The target was the ATP synthase epsilon chain from Clostridia.

Target sequence: MTKVGVFVNSFNLKIVTLDGIEYEGDALSVVARTTSGDVCILKNHANYVAPIEVGKIKIKETDKEKVGACAGGFISVLNNNVRIVATTFEFSEDIDTDRANKAKIKAEKRLLEDKNSKMAEIKLKKALLRLEVSQKK

Starting minibinder: QKDDENVKRFIKEFVEIFKSVLDFMSEKALRKMIDFLEDYIDEVDLFGENEEALRKLLRKAEKYLEEKEKQ

Structure prediction before any mutation:
Amino acid sequence: MTKVGVFVNSFNLKIVTLDGIEYEGDALSVVARTTSGDVCILKNHANYVAPIEVGKIKIKETDKEKVGACAGGFISVLNNNVRIVATTFEFSEDIDTDRANKAKIKAEKRLLEDKNSKMAEIKLKKALLRLEVSQKK
Amino acid sequence: QKDDENVKRFIKEFVEIFKSVLDFMSEKALRKMIDFLEDYIDEVDLFGENEEALRKLLRKAEKYLEEKEKQ
């Protein structure tokens, strides 16, 4: 078996936030969380656009996988170019666990004060995601 | 503090992506994009040309949504 099929089966992926370009490279697949569940994008995927929920983004490269925490955004596929624009994005190795724990505690306290706070629920979900993703190493 | 150059790049990428896909976005995706843009503009302290660019995109998305709702 040759590696030609794996090399030919890649697509360009770019992930952008307000902090700059978080990822740019050739990927074999990317998985993101949408409102209807996870979507998996491969080379030659039809043109597609969807909102991304708070969730993991999994990127498969030739010899490794990368996992990041995404706080929401959009994914688009246009002619084999895949772009993600996100509010925030952090790879597992870059997550500040102490900051994520503090954010979790703050959100939990806010929910004790106002059990119906949607902002606190979202912040708790983001903090729990960061903690989960940070442990994938 | 975020770099002004990174903010301009993000806004340019966002605007270019969504201009190219507005025609085939579903009504649900358009509603989500509009909500995202409104929240984003409020959350990020944008001024001048950067804010105007996002508000123009928001207005265009709203027009596309209205057209889809008339169908």

All structures and binding outcomes here were predicted by computation, and none was measured.

The first candidate put phenylalanine in place of Met25, in a binder loop, and the predicted effect was positive. The starting design had no reliable placement on the target, whereas this one did. Phe25 itself made no consistent target contact, so the contacts did not explain the gain. This candidate became the current lead.

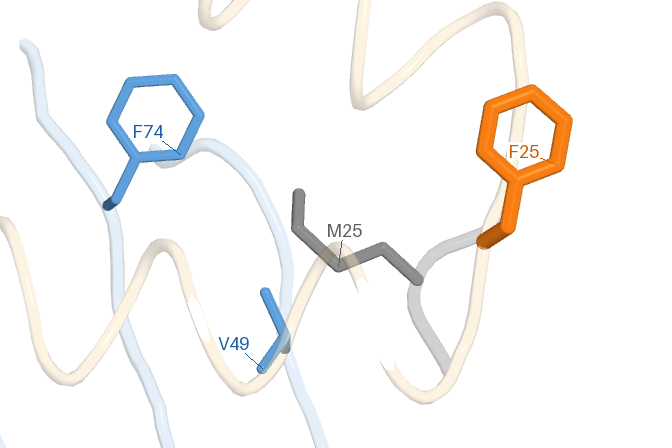
Phenylalanine (orange) in place of the binder's Met25 (gray), with target residues Val49 and Phe74 in blue. Each close-up shows one of several predicted models, with close polar atoms joined by dashes; only those that persist from model to model count as bonds in the text.

Glutamine in place of Asn6 and leucine in place of Arg9, both in the binder's first helix, were together computed to be strongly unfavorable. Asn6 had hydrogen-bonded to the backbone of target Asp19 and rested against Asp19 and Gly20, while Arg9 had lain against target Val16 and Ile21. The altered binder could not be placed reliably, and the paired swaps left the cause open.

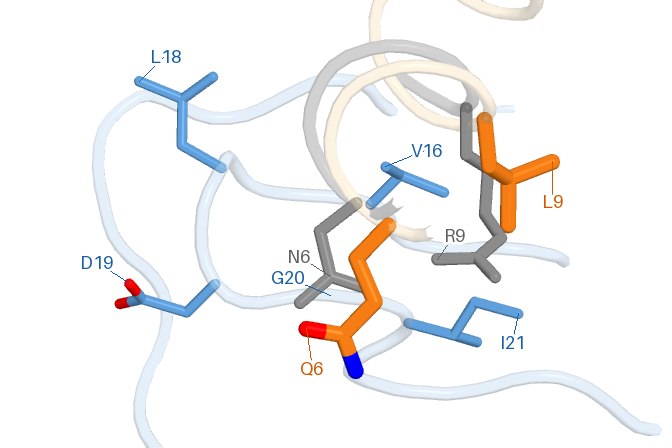
Glutamine in place of Asn6 and leucine in place of Arg9, overlaid on the lead's pose, with target Val16, Leu18, Asp19, Gly20 and Ile21.

With methionine in place of Ile17, in the first helix, the predicted effect was negative. Ile17 had sat against the target's strand residues Phe74, Ser76 and Val85, and without it the binding position became uncertain. A compact, branched side chain may have suited this surface better than a long, flexible one.

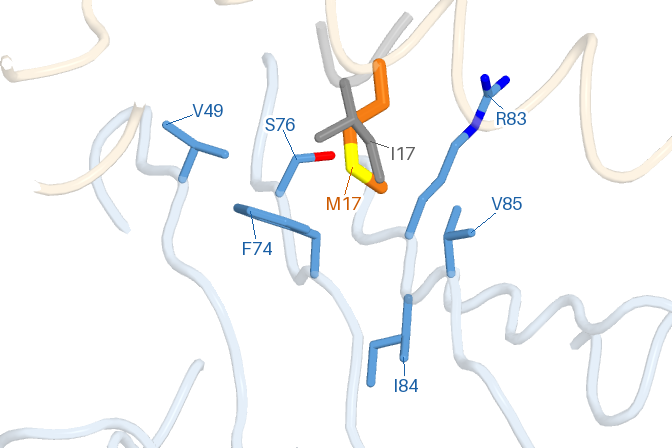
Methionine in place of Ile17, with target residues including Phe74, Ser76 and Val85.

Lysine in place of Asn6 had a large negative predicted effect. No dependable binding arrangement remained once the asparagine, with its hydrogen bond to the backbone of target Asp19, was gone. A positive charge might seem attractive beside an aspartate, but the short amide's fit against this loop probably mattered more.

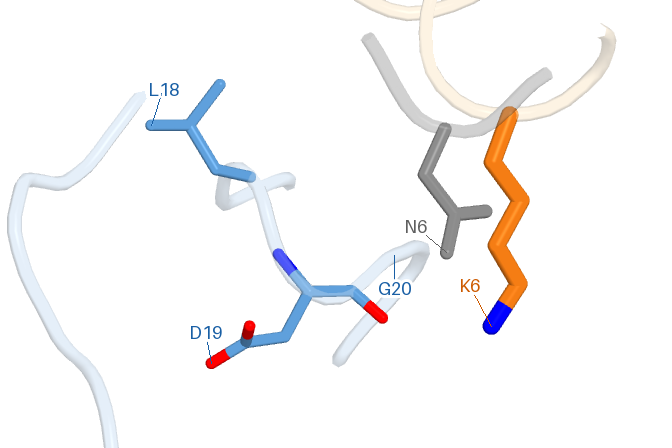
Lysine in place of Asn6, overlaid on the lead's pose, with target Leu18, Asp19 and Gly20.

The next candidate combined alanine in place of Arg9 with lysine in place of Val44, a loop residue, and was computed to be unfavorable. Arg9 had touched target Val16 and Ile21, and Val44 had touched target Leu18; afterward the binder's placement was unclear. Either shortening one side chain or bringing a charge up to a hydrophobic leucine could have been responsible.

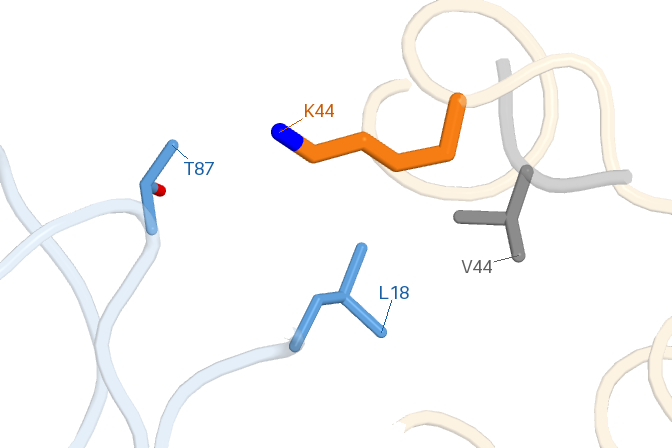
Lysine in place of Val44, with target Leu18 and Thr87.

Two first-helix swaps, leucine in place of Ile17 and leucine in place of Phe24, gave a strongly negative predicted effect. In the lead, Ile17 met target Phe74, Ser76 and Val85, and Phe24 met target Asn47. The candidate had no well-defined position on the target. Leucine branches farther from the backbone than isoleucine and may have fitted position 17 poorly, though neither swap was tested alone.

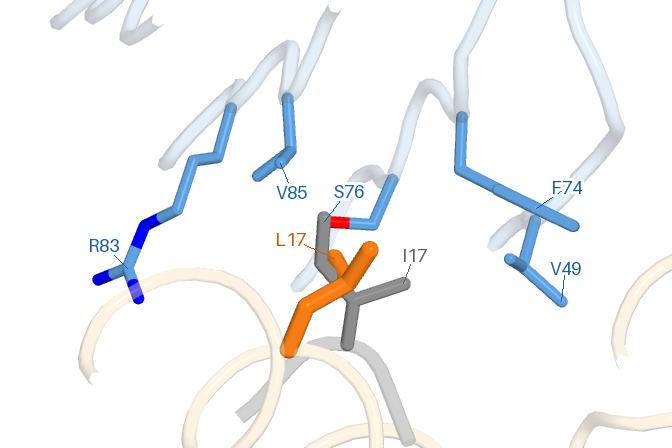
Leucine in place of Ile17, with target Val49, Phe74, Ser76, Arg83 and Val85.

Valine in place of Lys2, near the binder's amino terminus, was computed to be unfavorable. The lysine had leaned on target Leu18 and formed a salt bridge with target Asp19. Valine offers hydrocarbon but neither the reach nor the charge, which may explain why the modelled complex became uncertain.

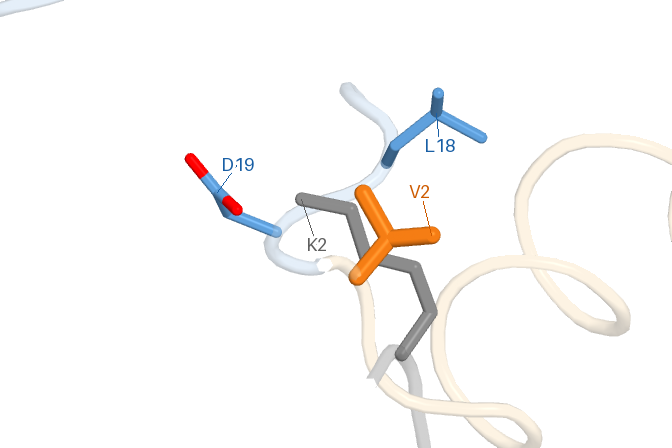
Valine in place of Lys2, with target Leu18 and Asp19.

For phenylalanine in place of Val21, in the first helix, together with leucine in place of Tyr40, in the second, the predicted effect was positive. Val21 had reached only target Val49, whereas the new ring spread across Asn47, Tyr48, Val49, Ser76 and Leu78. Leu40 merely grazed target Leu18, on which the tyrosine had rested. Elsewhere, binder Lys32 gained a salt bridge with target Glu53, and binder Ile17 lost touch with target Phe74. The ring's wider coverage was a plausible contributor, but the swaps were not separated. Both were carried into the new lead.

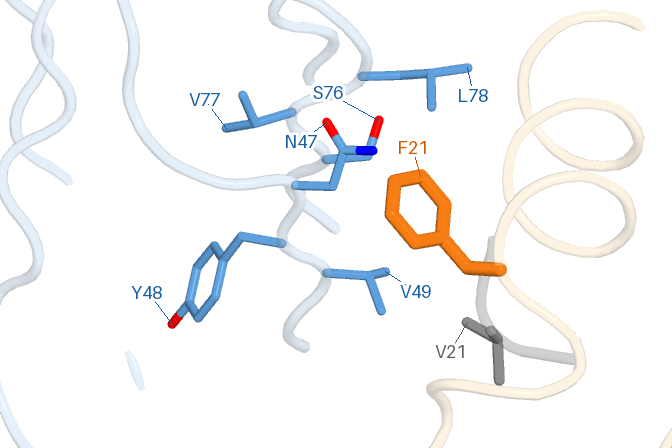
Phenylalanine in place of Val21, with target Asn47, Tyr48, Val49, Ser76, Val77 and Leu78.

Tryptophan in place of Phe14, in the first helix, paired with valine in place of Phe21, was computed to be highly unfavorable. Phe14 had lain against target Phe74 and Val85, and Phe21 had covered the patch around target Val49. The binder no longer had a clear placement. Tryptophan may have been too bulky, the return to valine may have uncovered that patch, or both.

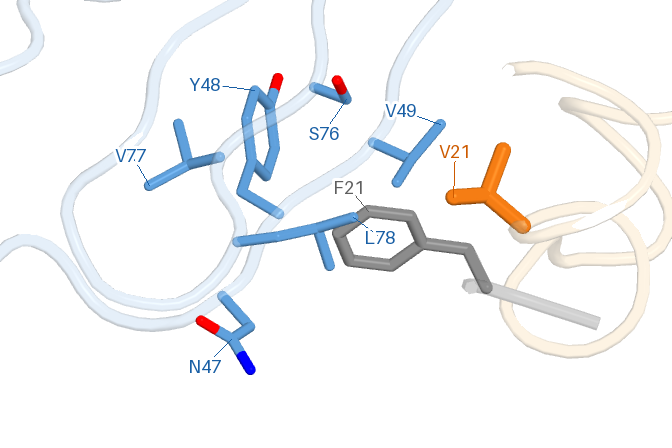
Valine in place of Phe21, with target Asn47, Tyr48, Val49, Ser76, Val77 and Leu78.

The predicted effect of glutamine in place of Met33, in the second helix, was strongly negative. Like methionine, glutamine touched target Phe74, and it also reached Pro51. Binder Ile17 and Phe36 gained contacts with target Phe74 and Gly72, respectively. However, binder Lys2 lost its salt bridge to target Asp19, Ile17 left target Val85, and Phe21 left target Asn47. A polar amide was probably costly to bury against an aromatic ring, and the new contacts did not make up for the losses.

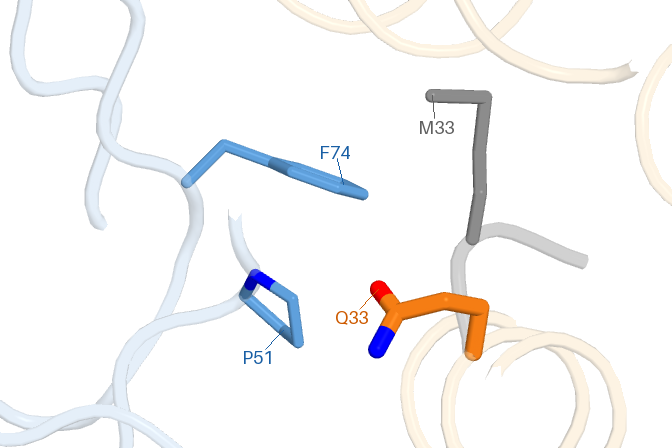
Glutamine in place of Met33, with target Pro51 and Phe74.

Threonine in place of Phe24 was computed to be about neutral. Both side chains only brushed target Val49, which suggested that the ring contributed little in this lead. The salt bridge from binder Lys32 to target Glu53 disappeared without evident cost. The swap was not kept.

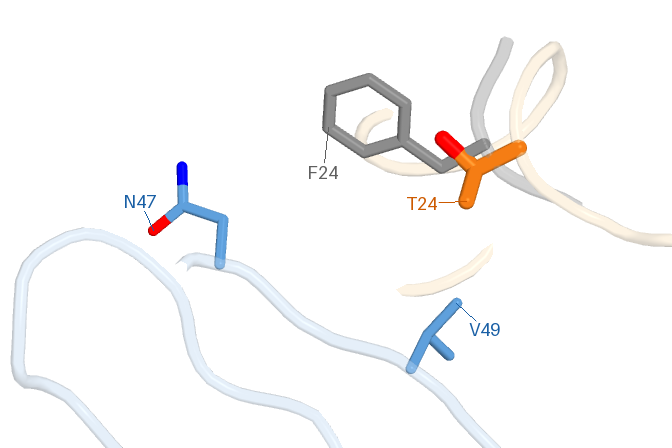
Threonine in place of Phe24, with target Asn47 and Val49.

Isoleucine in place of Phe24 along with serine in place of Phe25 left the prediction essentially unchanged. Ile24 settled more fully against target Val49. Phe25 had by now come to rest on target Val49 and Phe74, whereas serine made no lasting contact. Binder Phe21 traded target Asn47 and Tyr48 for Phe74, and binder Arg9 lost target Val16. Gains and losses may have balanced, and the current lead stayed as it was.

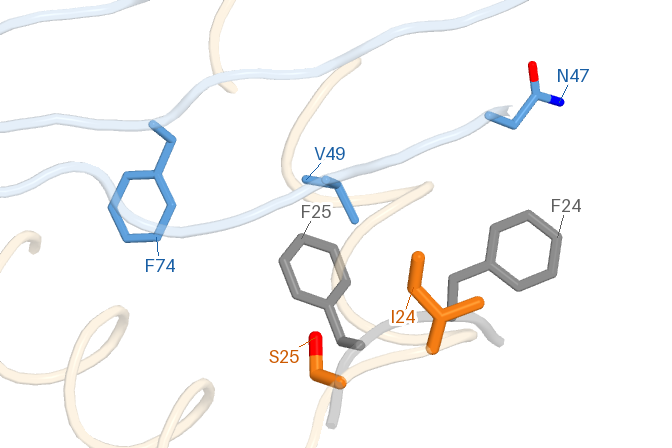
Isoleucine in place of Phe24 and serine in place of Phe25, with target Asn47, Val49 and Phe74.

Methionine in place of Phe36, in the second helix, was computed to be favorable. It kept the ring's contacts with target Gly73 and Phe74 and also reached Ala86, although binder Arg9 lost touch with target Val16. A flexible hydrophobic chain probably followed this stretch of strand more closely than a rigid ring could. This candidate became the current lead.

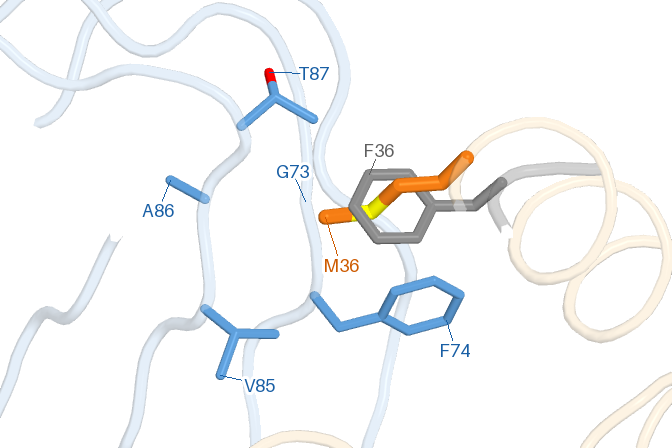
Methionine in place of Phe36, with target Gly73, Phe74, Val85, Ala86 and Thr87.

With leucine in place of Arg9 and asparagine in place of Ser20, both in the first helix, the predicted effect was neutral. Leu9 kept arginine's contact with target Ile21 and added Val16, while Asn20 rested on target Leu78, which serine had only skimmed. Neither swap was kept. The tolerance of Leu9 here hinted that glutamine at position 6 had caused the earlier paired loss, though the lead had changed since then.

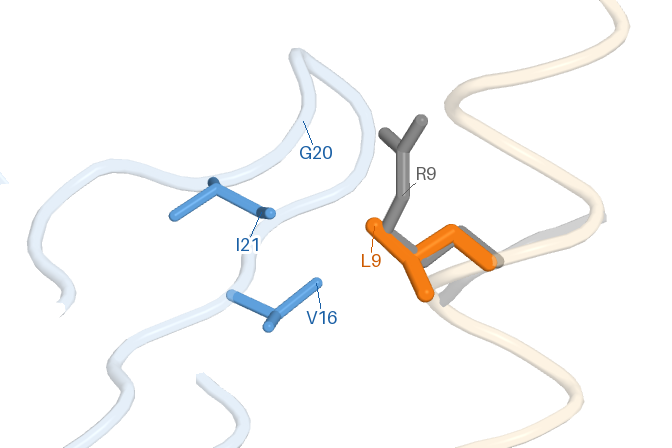
Leucine in place of Arg9, with target Val16, Gly20 and Ile21.

Leucine in place of Phe10, in the first helix, had a negative predicted effect. It touched the same target residues as the ring had: Val16, Thr17, Leu18 and Val85. Binder Phe14 lost target Phe74, while binder Arg9 and Glu13 gained target Val16 and Val85, respectively. These shifts did not clearly explain the result, but the smaller side chain may have filled the site less completely.

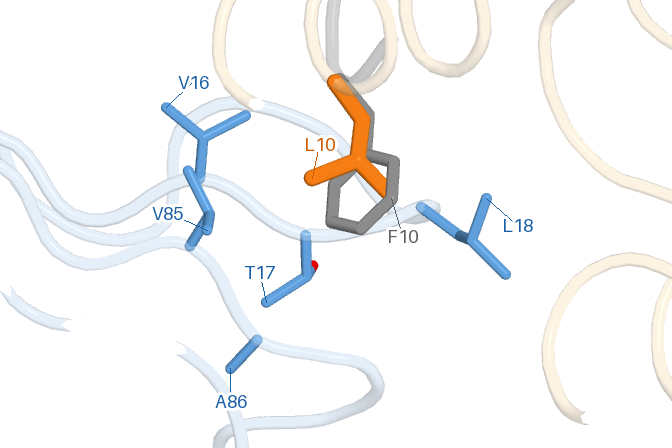
Leucine in place of Phe10, with target Val16, Thr17, Leu18, Val85 and Ala86.

Leucine in place of Phe14 made no appreciable difference to the prediction. It held on to target Val85 but not Phe74; meanwhile, binder Met36 lost target Ala86 and binder Arg9 regained target Val16. A smaller hydrophobic side chain seemed adequate here, though the lead retained Phe14.

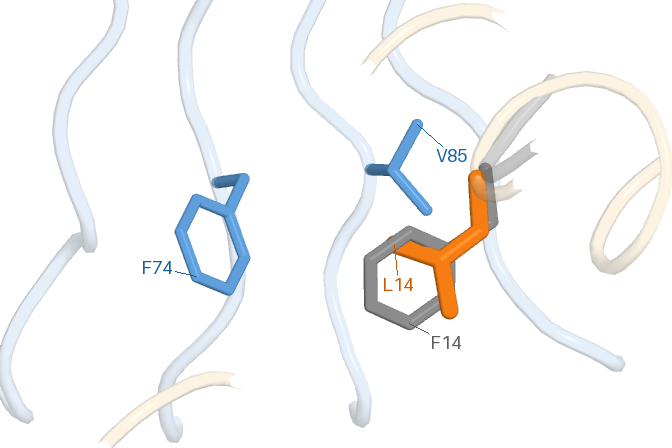
Leucine in place of Phe14, with target Phe74 and Val85.

Isoleucine in place of Phe10 was computed to be unfavorable. It met target Val16, Thr17 and Val85 but no longer reached Leu18, which binder Val7 also lost. Binder Asn6 stopped resting on target Asp19 and moved against Leu18, gaining a hydrogen bond to its backbone, and the salt bridge from binder Glu13 to target Lys14 broke. As with leucine, a smaller aliphatic group apparently could not stand in for the ring.

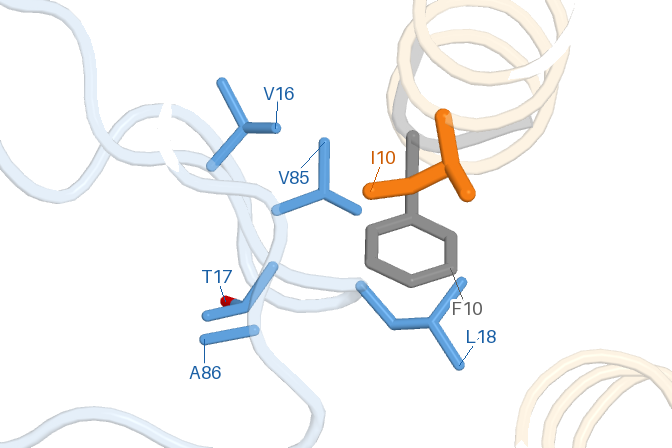
Isoleucine in place of Phe10, with target Val16, Thr17, Leu18, Val85 and Ala86.

The best design overall carried phenylalanine in place of both Val21 and Met25, methionine in place of Phe36, and leucine in place of Tyr40. It was computed to be far more favorable than the start, and its interface was predicted with confidence.

Final minibinder: QKDDENVKRFIKEFVEIFKSFLDFFSEKALRKMIDMLEDLIDEVDLFGENEEALRKLLRKAEKYLEEKEKQ

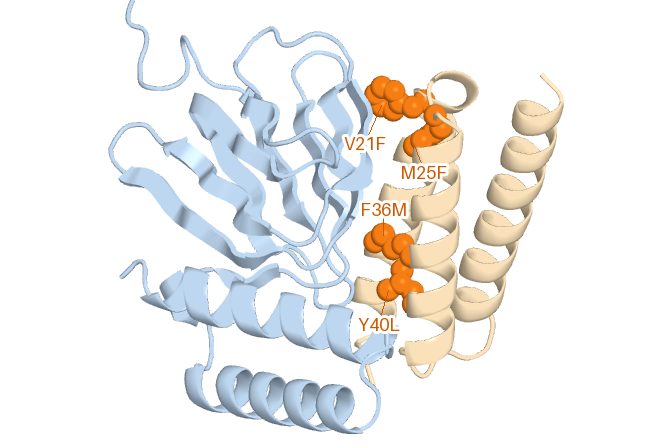
The final complex, with the target in pale blue, the binder in pale orange and the side chains that differ from the start as orange spheres.

Taken together, the predictions favored a binder whose helices laid a hydrophobic face across the target's strands. On the first helix, that meant aromatic Phe10 against target Val16 through Leu18 and Val85, branched Ile17 against target Ser76 and Val85, and phenylalanine or leucine at position 14. Phe21, which arrived together with Leu40, covered the patch around target Val49 and Leu78. On the second helix, flexible, nonpolar Met33 and Met36 suited the surface around target Phe74, while binder Val7, Leu40 and Val44 gathered at target Leu18.

The predictions also favored specific polar contacts at target Asp19: a backbone hydrogen bond from binder Asn6 and a salt bridge from binder Lys2. Binder Glu13 and Lys32 paired with target Lys14 and Glu53, respectively, though the latter bridge appeared dispensable. Binder position 24 tolerated change in later leads, as did 9, 20 and 25 within particular pairs of swaps. The changes to avoid, on these predictions, were shrinking Phe10, replacing Ile17, making position 33 polar, lengthening Asn6 and trading Lys2 for a short, uncharged side chain.